The target is a DNA repair protein MmcB-related protein from Alphaproteobacteria.

Target sequence: MEQSRNIVTEEVSRGVCRLLVNMGLAVLSEFKLGNGRRMDVMGLDPKGRFTGVEIKSGAADFKADGKWPEYLPYCDAFYFAVRADFPRELLPEGCGIIVADVWDGAILRPAPPSSHAASLNGSRRRAQTIAFARAAAMRLSDP

Starting nanobody, numbered sequentially along the chain: EVQLVESGGGLVQAGGSLRLSCVASGITFRLHHMAWYRQPPGNERDWVATINKRYTGYADSVKGRFTVSRDNAKNTLYLQMNSLEPEDTATYYCWDIIRRIWGQGTLVTVSS

This is the structural model for those sequences.
């Protein structure tokens, strides 16, 4: 059960990253936010806008996670990413939906603009941009 | 250079149907992620439908009434709109999700 969930999450993550890179974003997986939580995939575009993606492996995974709204203050756009067989009606209307597998990702429902415009102010954006750059550099230089 | 041009808008009575077209130049639609949005008068643009290689998605307000499709031979994206309601009145735009390019828009007016 847990190994199957990890495999699904890995495969969906690969498709999400390919989608975001194709859209011109730099991506990091398992990016730590200022509130201590970890975003499954975080994308950064050339204008400094952040796209956060939380992967759900199945209905039980989603139902067990009531804390996903805590990601919203750190994103200009927020998506759940799922496989095609996920019961998508469970996902809240206030977020975007990505469908992905190991080969590809696709935006099924775009993130609503109002949820992210009010959340990421100038000082948090600057701090997060620095954190993103440091995380990327440290991963490249990891002995 | 990629350009998107919508057409097919017009005045229609409630309960009627329209088919919108979005013609793309400079690309082949078979490899692209596309969407329809609409902007009601005095409001922001709202998502309507998404189409990609394997999936389609619809806003709840249009499910069962609108169908997105494409014709690869004509590089054309379609939106079939049935059972139109006055609330569907808006300027309709196609959107290239990957390249982030909007079309010029086509106006749909649904009279009661």

All structures and effects on binding described here come from computation, not from experiment.

## Trial 1: Positions 55 and 98

Y55V + I98Y is predicted to bind far worse than the starting design. Originally, the binder's Y55 in CDR2 lies against target A84 and V99, and its I98 in CDR3 meets target N22. One side chain shrinks while the other grows, and the variant cannot be placed reliably, so neither swap can be singled out.

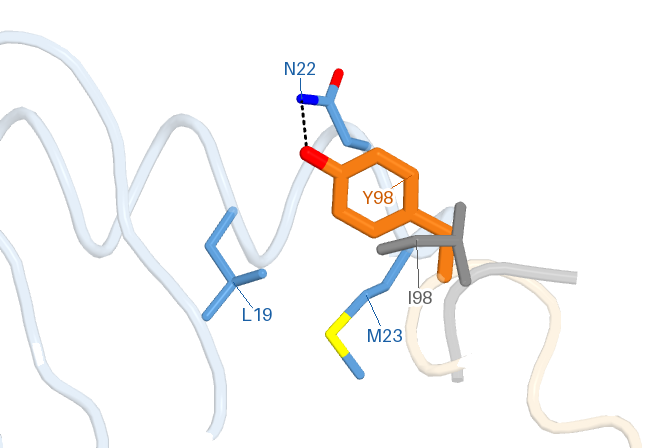
I98Y near target L19, N22 and M23, with the old side chain gray, the new one orange and target residues blue. Here and below, any dashes link polar atoms that lie close in one sampled model; the discussion ignores those that don't recur across predictions.

## Trial 2: Positions 50 and 53

T50A + K53L ranks far worse. In CDR2, T50 touches target L108 and hydrogen-bonds to its backbone, whereas K53 has no lasting partner. Losing the threonine hydroxyl is a plausible cause, but the swaps come together and the new pose is uncertain.

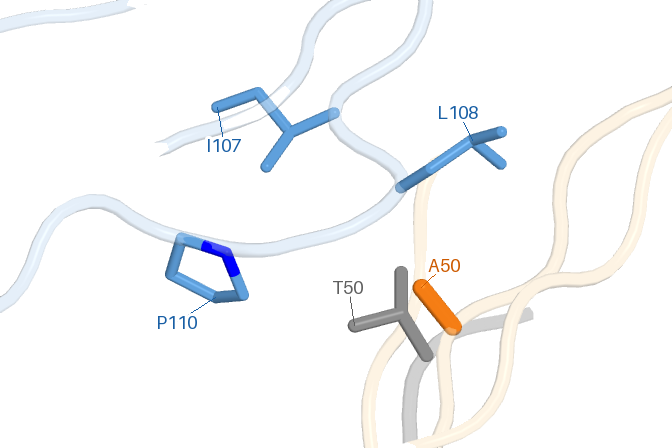
T50A with target I107, L108 and P110.

## Trial 3: Positions 55 and 97

With Y55I + I97R, the binder is much less likely to bind, by the model. The aromatic ring beside target A84 and V99 disappears, and a charge arrives where CDR3's I97 grazes the nonpolar target residues M23 and I107. Either could hurt, and no dependable pose emerges.

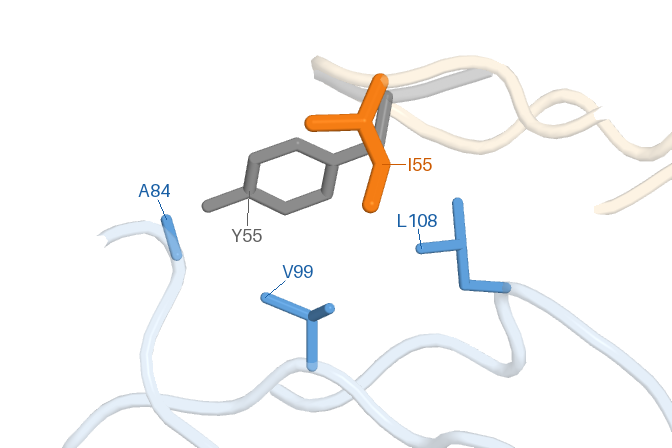
Y55I, laid onto the earlier design's pose, with target A84, V99 and L108.

## Trial 4: Position 50

T50M ranks worse, and its placement is unclear. Methionine is longer than threonine and lacks a hydroxyl for the backbone of target L108. Together with the alanine variant, this suggests that the position suits a small hydrogen-bonding side chain.

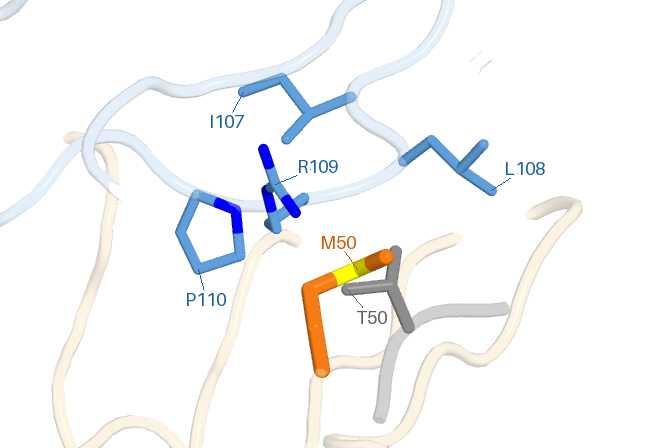
T50M beside target I107, L108, R109 and P110.

## Trial 5: Position 54

R54I is predicted to bind far more weakly. R54 in CDR2 forms a salt bridge with target D101, which isoleucine cannot replace. The model no longer settles on a pose, so the starting arrangement probably leans on this charge pair.

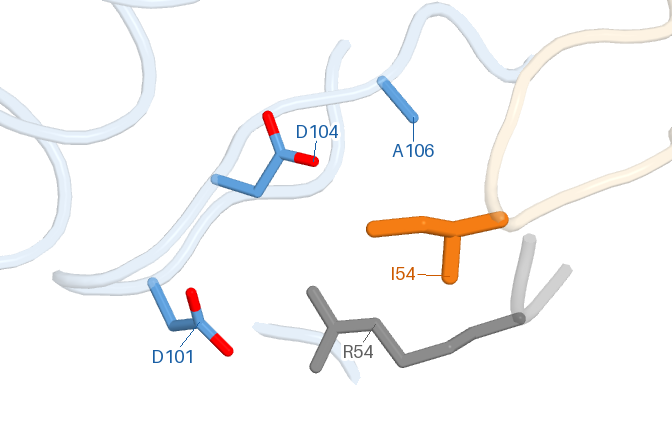
R54I with target D101, D104 and A106.

## Trial 6: Position 54

R54H also ranks far worse, again without a reliable pose. Histidine is polar, but it is shorter than arginine and mostly uncharged at neutral pH. Polarity alone seems a poor substitute for the bridge to target D101.

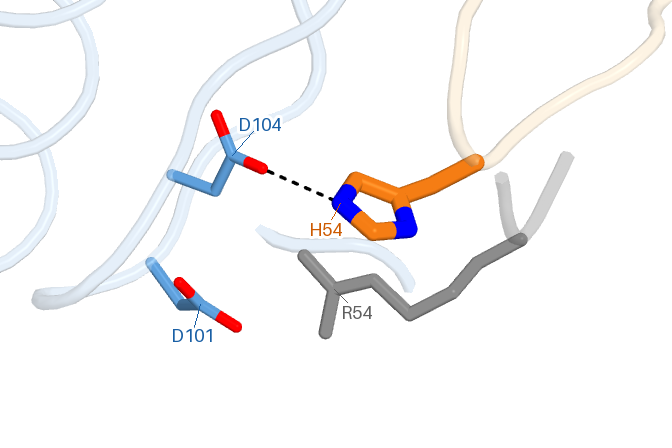
R54H near target D101 and D104.

## Trial 7: Positions 98 and 100

The pair I98M + R100Y is predicted to bind worse. I98 rests on target N22. Its CDR3 neighbour R100 has mixed surroundings: it hydrogen-bonds to the backbone of target M23 and pairs with target D45, but sits near the positive target R49. The variant's geometry is too uncertain to show which swap matters.

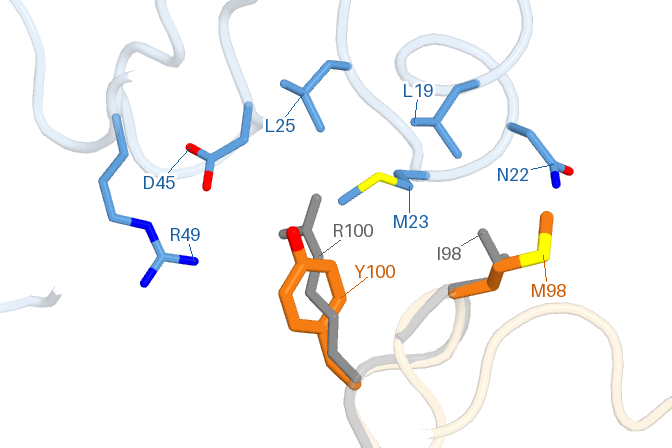
R100Y and I98M, laid onto the earlier design's pose, with target N22, M23, D45 and R49.

## Trial 8: Position 56

T56N makes the design less likely to bind, by the model. T56 in CDR2 only brushes target L108, yet the variant has no well-defined placement. So light a contact does not explain the loss.

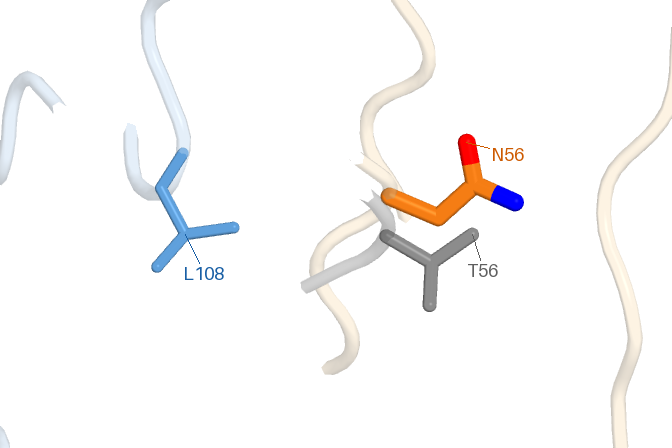
T56N next to target L108.

## Trial 9: Position 53

K53R ranks worse. Where lysine had no stable contact, arginine forms a salt bridge with target D104, and the binder's H33 gains a hydrogen bond to the backbone of target G105. These attractive-looking contacts leave the decline unexplained: an added bond need not improve the whole interface.

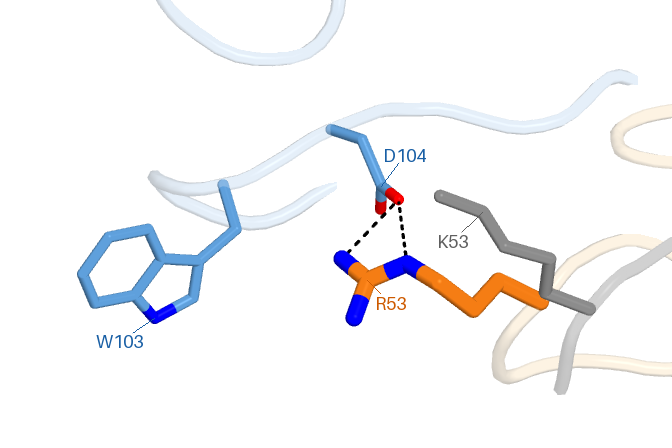
K53R with target W103 and D104.

## Trial 10: Positions 56 and 100

Weaker binding is predicted for T56I + R100K. Isoleucine removes a hydroxyl near target L108. Lysine keeps a positive charge near target D45 and R49 but offers fewer hydrogen-bonding options than arginine. With the pose in doubt, the two effects cannot be separated.

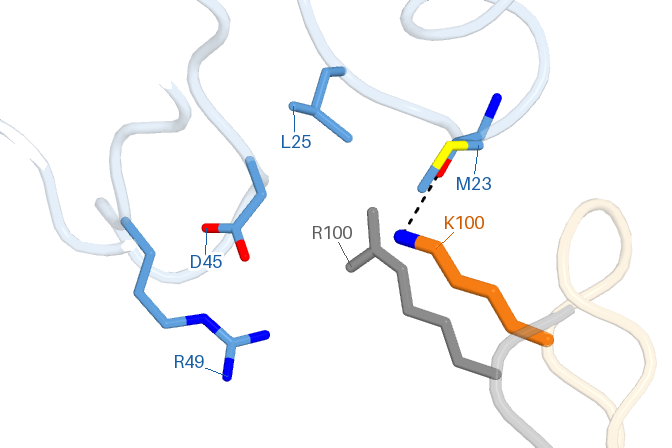
R100K among target M23, L25, D45 and R49.

## Trial 11: Positions 29 and 57

F29Y + G57N is predicted to bind more tightly and replaces the starting design as the current lead. Position 29 in CDR1 makes no regular contact before or after. In CDR2, G57 hardly reaches target L108, while N57 lies against it and hydrogen-bonds to its backbone.

The pose also shifts. Binder N52 bonds to the backbone of target I107, Y37 reaches target P113, and Y55 trades target A84 for A106. Binder H33 leaves target A106, and D60 moves away from the like-charged target E93. The gain may come from this rearrangement, and neither swap can claim it alone.

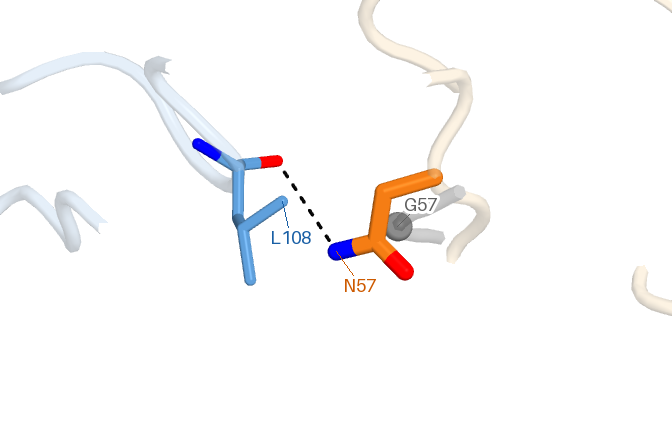
G57N beside target L108.

## Trial 12: Position 54

R54K ranks about the same as the current lead and is not kept. In the shifted pose, R54 rests against target D104 instead of bridging to D101, and lysine finds no steady partner. Arginine may have less to contribute in this pose, or keeping the positive charge may be enough.

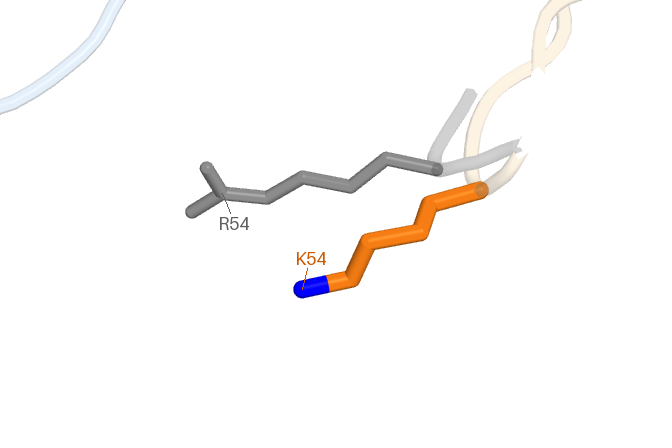
R54K, with the old binder laid onto the new pose and no target residue close enough to be drawn.

## Trial 13: Positions 32 and 33

H32G + H33Q, both in CDR1, is more likely to bind, by the model, and becomes the current lead. Position 32 stays free of stable contacts. H33 only skims target L19 and M23, but Q33 sits against target A106 and hydrogen-bonds to the backbones of G105 and I107. An amide can both donate and accept hydrogen bonds, which suits an exposed strand, though G32 may also contribute.

The pose moves again. Binder I98 meets target N22, R100 pairs with target D45, and D60 returns near target E93. Binder Y37 and W95 lose target P113, and I97 loses target P110.

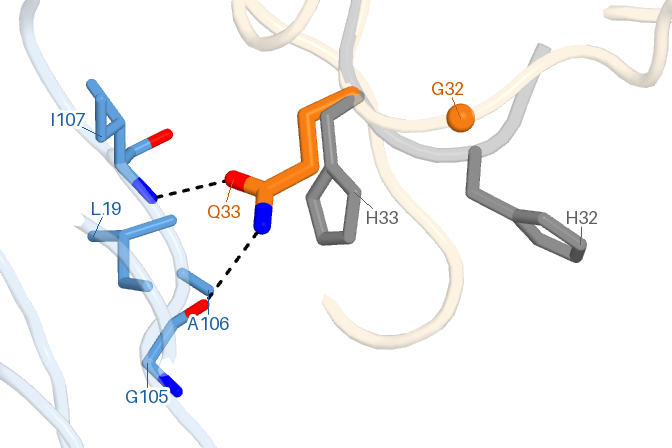
H33Q and H32G, with the old binder laid onto the new pose, near target L19, G105, A106 and I107.

## Trial 14: Positions 33 and 57

Q33H + N57G, which restores two starting residues, is predicted to bind far worse. Histidine touches target A106 and I107 and keeps the backbone bond to I107, but loses the one to G105. Glycine gives up the bond to target L108. Elsewhere, binder W47 gains target L108 and I97 loses target I107. A looser hold on the strand could explain the drop, but this trial cannot divide it between the swaps.

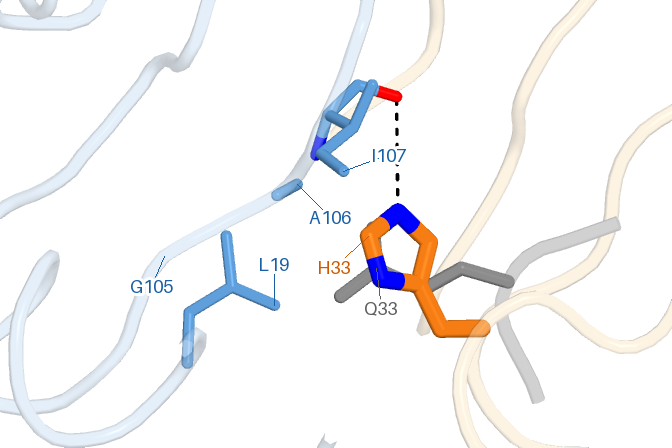
Q33H with target L19, G105, A106 and I107.

## Trial 15: Position 100

R100N ranks better and is the new current lead. Asparagine makes no persistent contact, so the bond to the backbone of target M23 and the salt bridge with target D45 both go. So does the repulsion from target R49, while binder W95 gains contact with target P110. Arginine may have cost more here than it contributed. The earlier lysine kept the charge and tyrosine was bulky, although both came with other swaps.

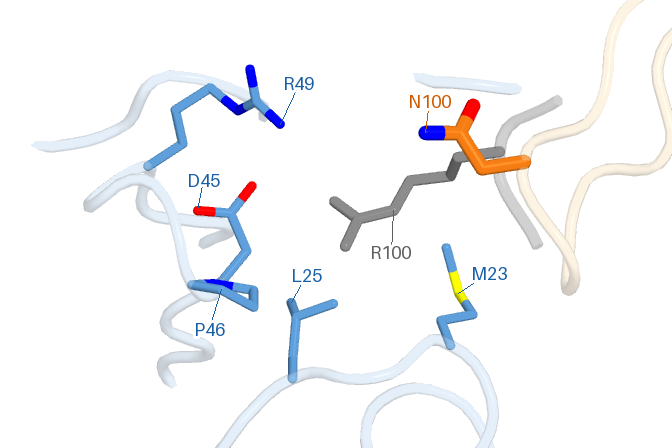
R100N near target M23, L25, D45, P46 and R49.

## Trial 16: Positions 56 and 97

For T56S + I97V, the model predicts weaker binding. Each side chain loses one carbon, yet S56 still brushes target L108 and V97 still meets target I107. Binder Y55 even regains target A84. A less snug fit is possible, but the contacts offer no clear explanation.

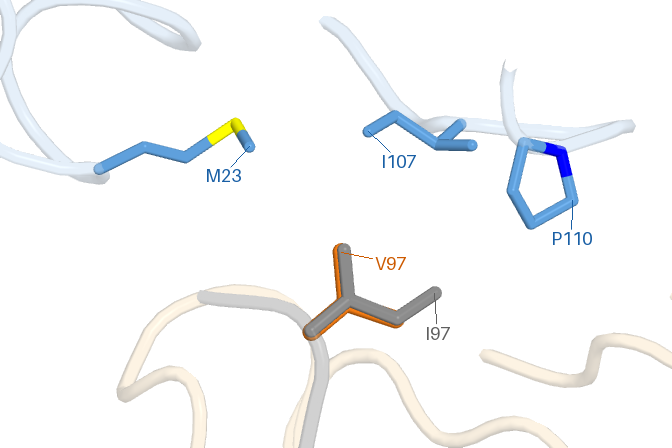
I97V with target M23, I107 and P110.

## Trial 17: Positions 28 and 57

T28N + N57G leaves predicted binding essentially unchanged, and the current lead stays. Position 28 in CDR1 has no regular partner with either residue. G57 loses the backbone bond to target L108, and binder Y55 also loses touch with L108. Unless T28N compensates, N57 is dispensable in this design, which points toward Q33H as the main cause of the drop in trial 14.

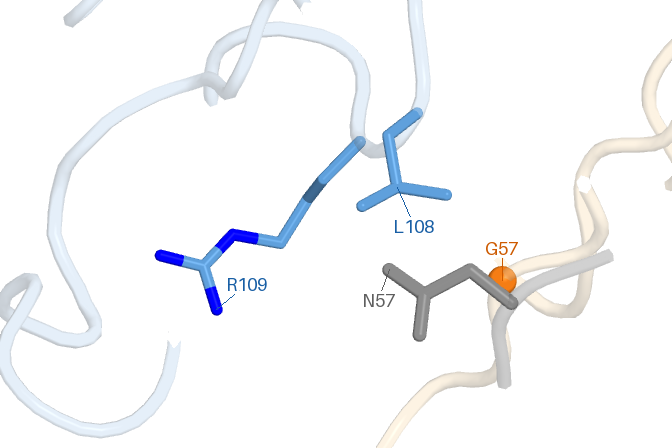
N57G beside target L108 and R109.

## Trial 18: Position 33

Q33L is predicted to bind far more weakly, and no trustworthy pose is found. Leucine is close to glutamine in size, but its side chain cannot hydrogen-bond to the backbones of target G105 and I107. As with histidine, the result suggests that the amide matters more than simply filling the space.

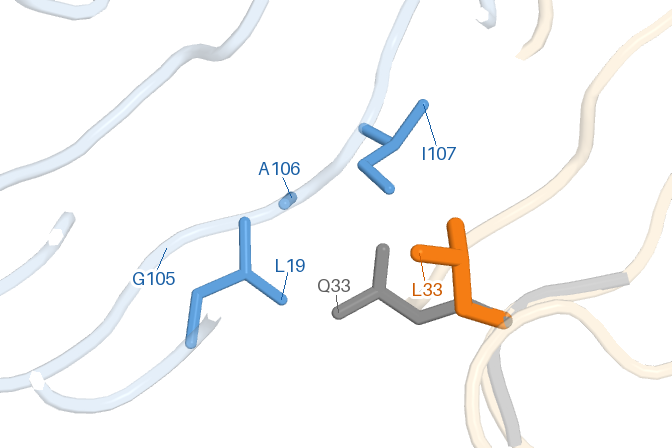
Q33L, laid onto the earlier design's pose, with target L19, G105, A106 and I107.

## The resulting design

The best design is the lead from trial 15, carrying F29Y + H32G + H33Q + G57N + R100N. It ranks far better than the start, and its interface is modelled with confidence.

Final sequence: EVQLVESGGGLVQAGGSLRLSCVASGITYRLGQMAWYRQPPGNERDWVATINKRYTNYADSVKGRFTVSRDNAKNTLYLQMNSLEPEDTATYYCWDIIRNIWGQGTLVTVSS

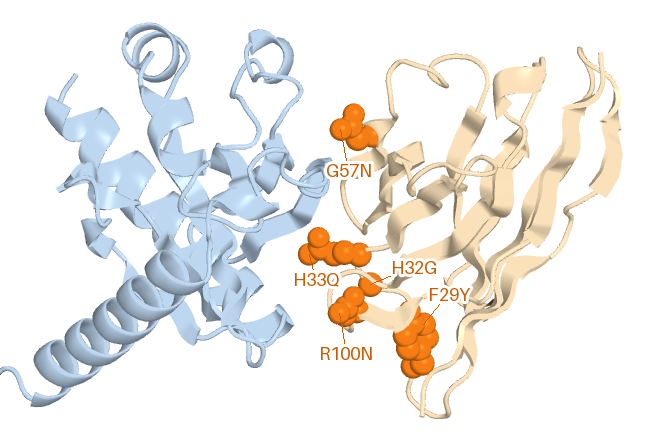
The whole final complex, with the target pale blue, the binder pale orange and side chains that differ from the start as orange spheres.

The predictions favor a binder that hydrogen-bonds to the target's backbone from G105 to L108. This calls for glutamine at binder position 33 and a small hydroxyl side chain, threonine, at 50. Binder N57 adds a bond to target L108 but appears optional.

Mostly nonpolar contacts surround these bonds. The binder's aromatic Y37, W47 and W95 gather on target P110, though none was varied. Its Y55 covers target V99, A106 and L108, I97 meets target I107, and I98 rests on target N22 and M23. Swaps at 55, 97 and 98 all ranked worse, but only in pairs, so the case for each residue is tentative.

For charge, the predictions favor a positive side chain at binder position 54, where arginine again bridges to target D101, and neutral asparagine over arginine at 100, near target R49. Binder D60 remains close to the like-charged target E93, and relieving this is untested. The computed results argue against leucine at 33, methionine at 50, isoleucine or histidine at 54, arginine at 53 and replacing T56.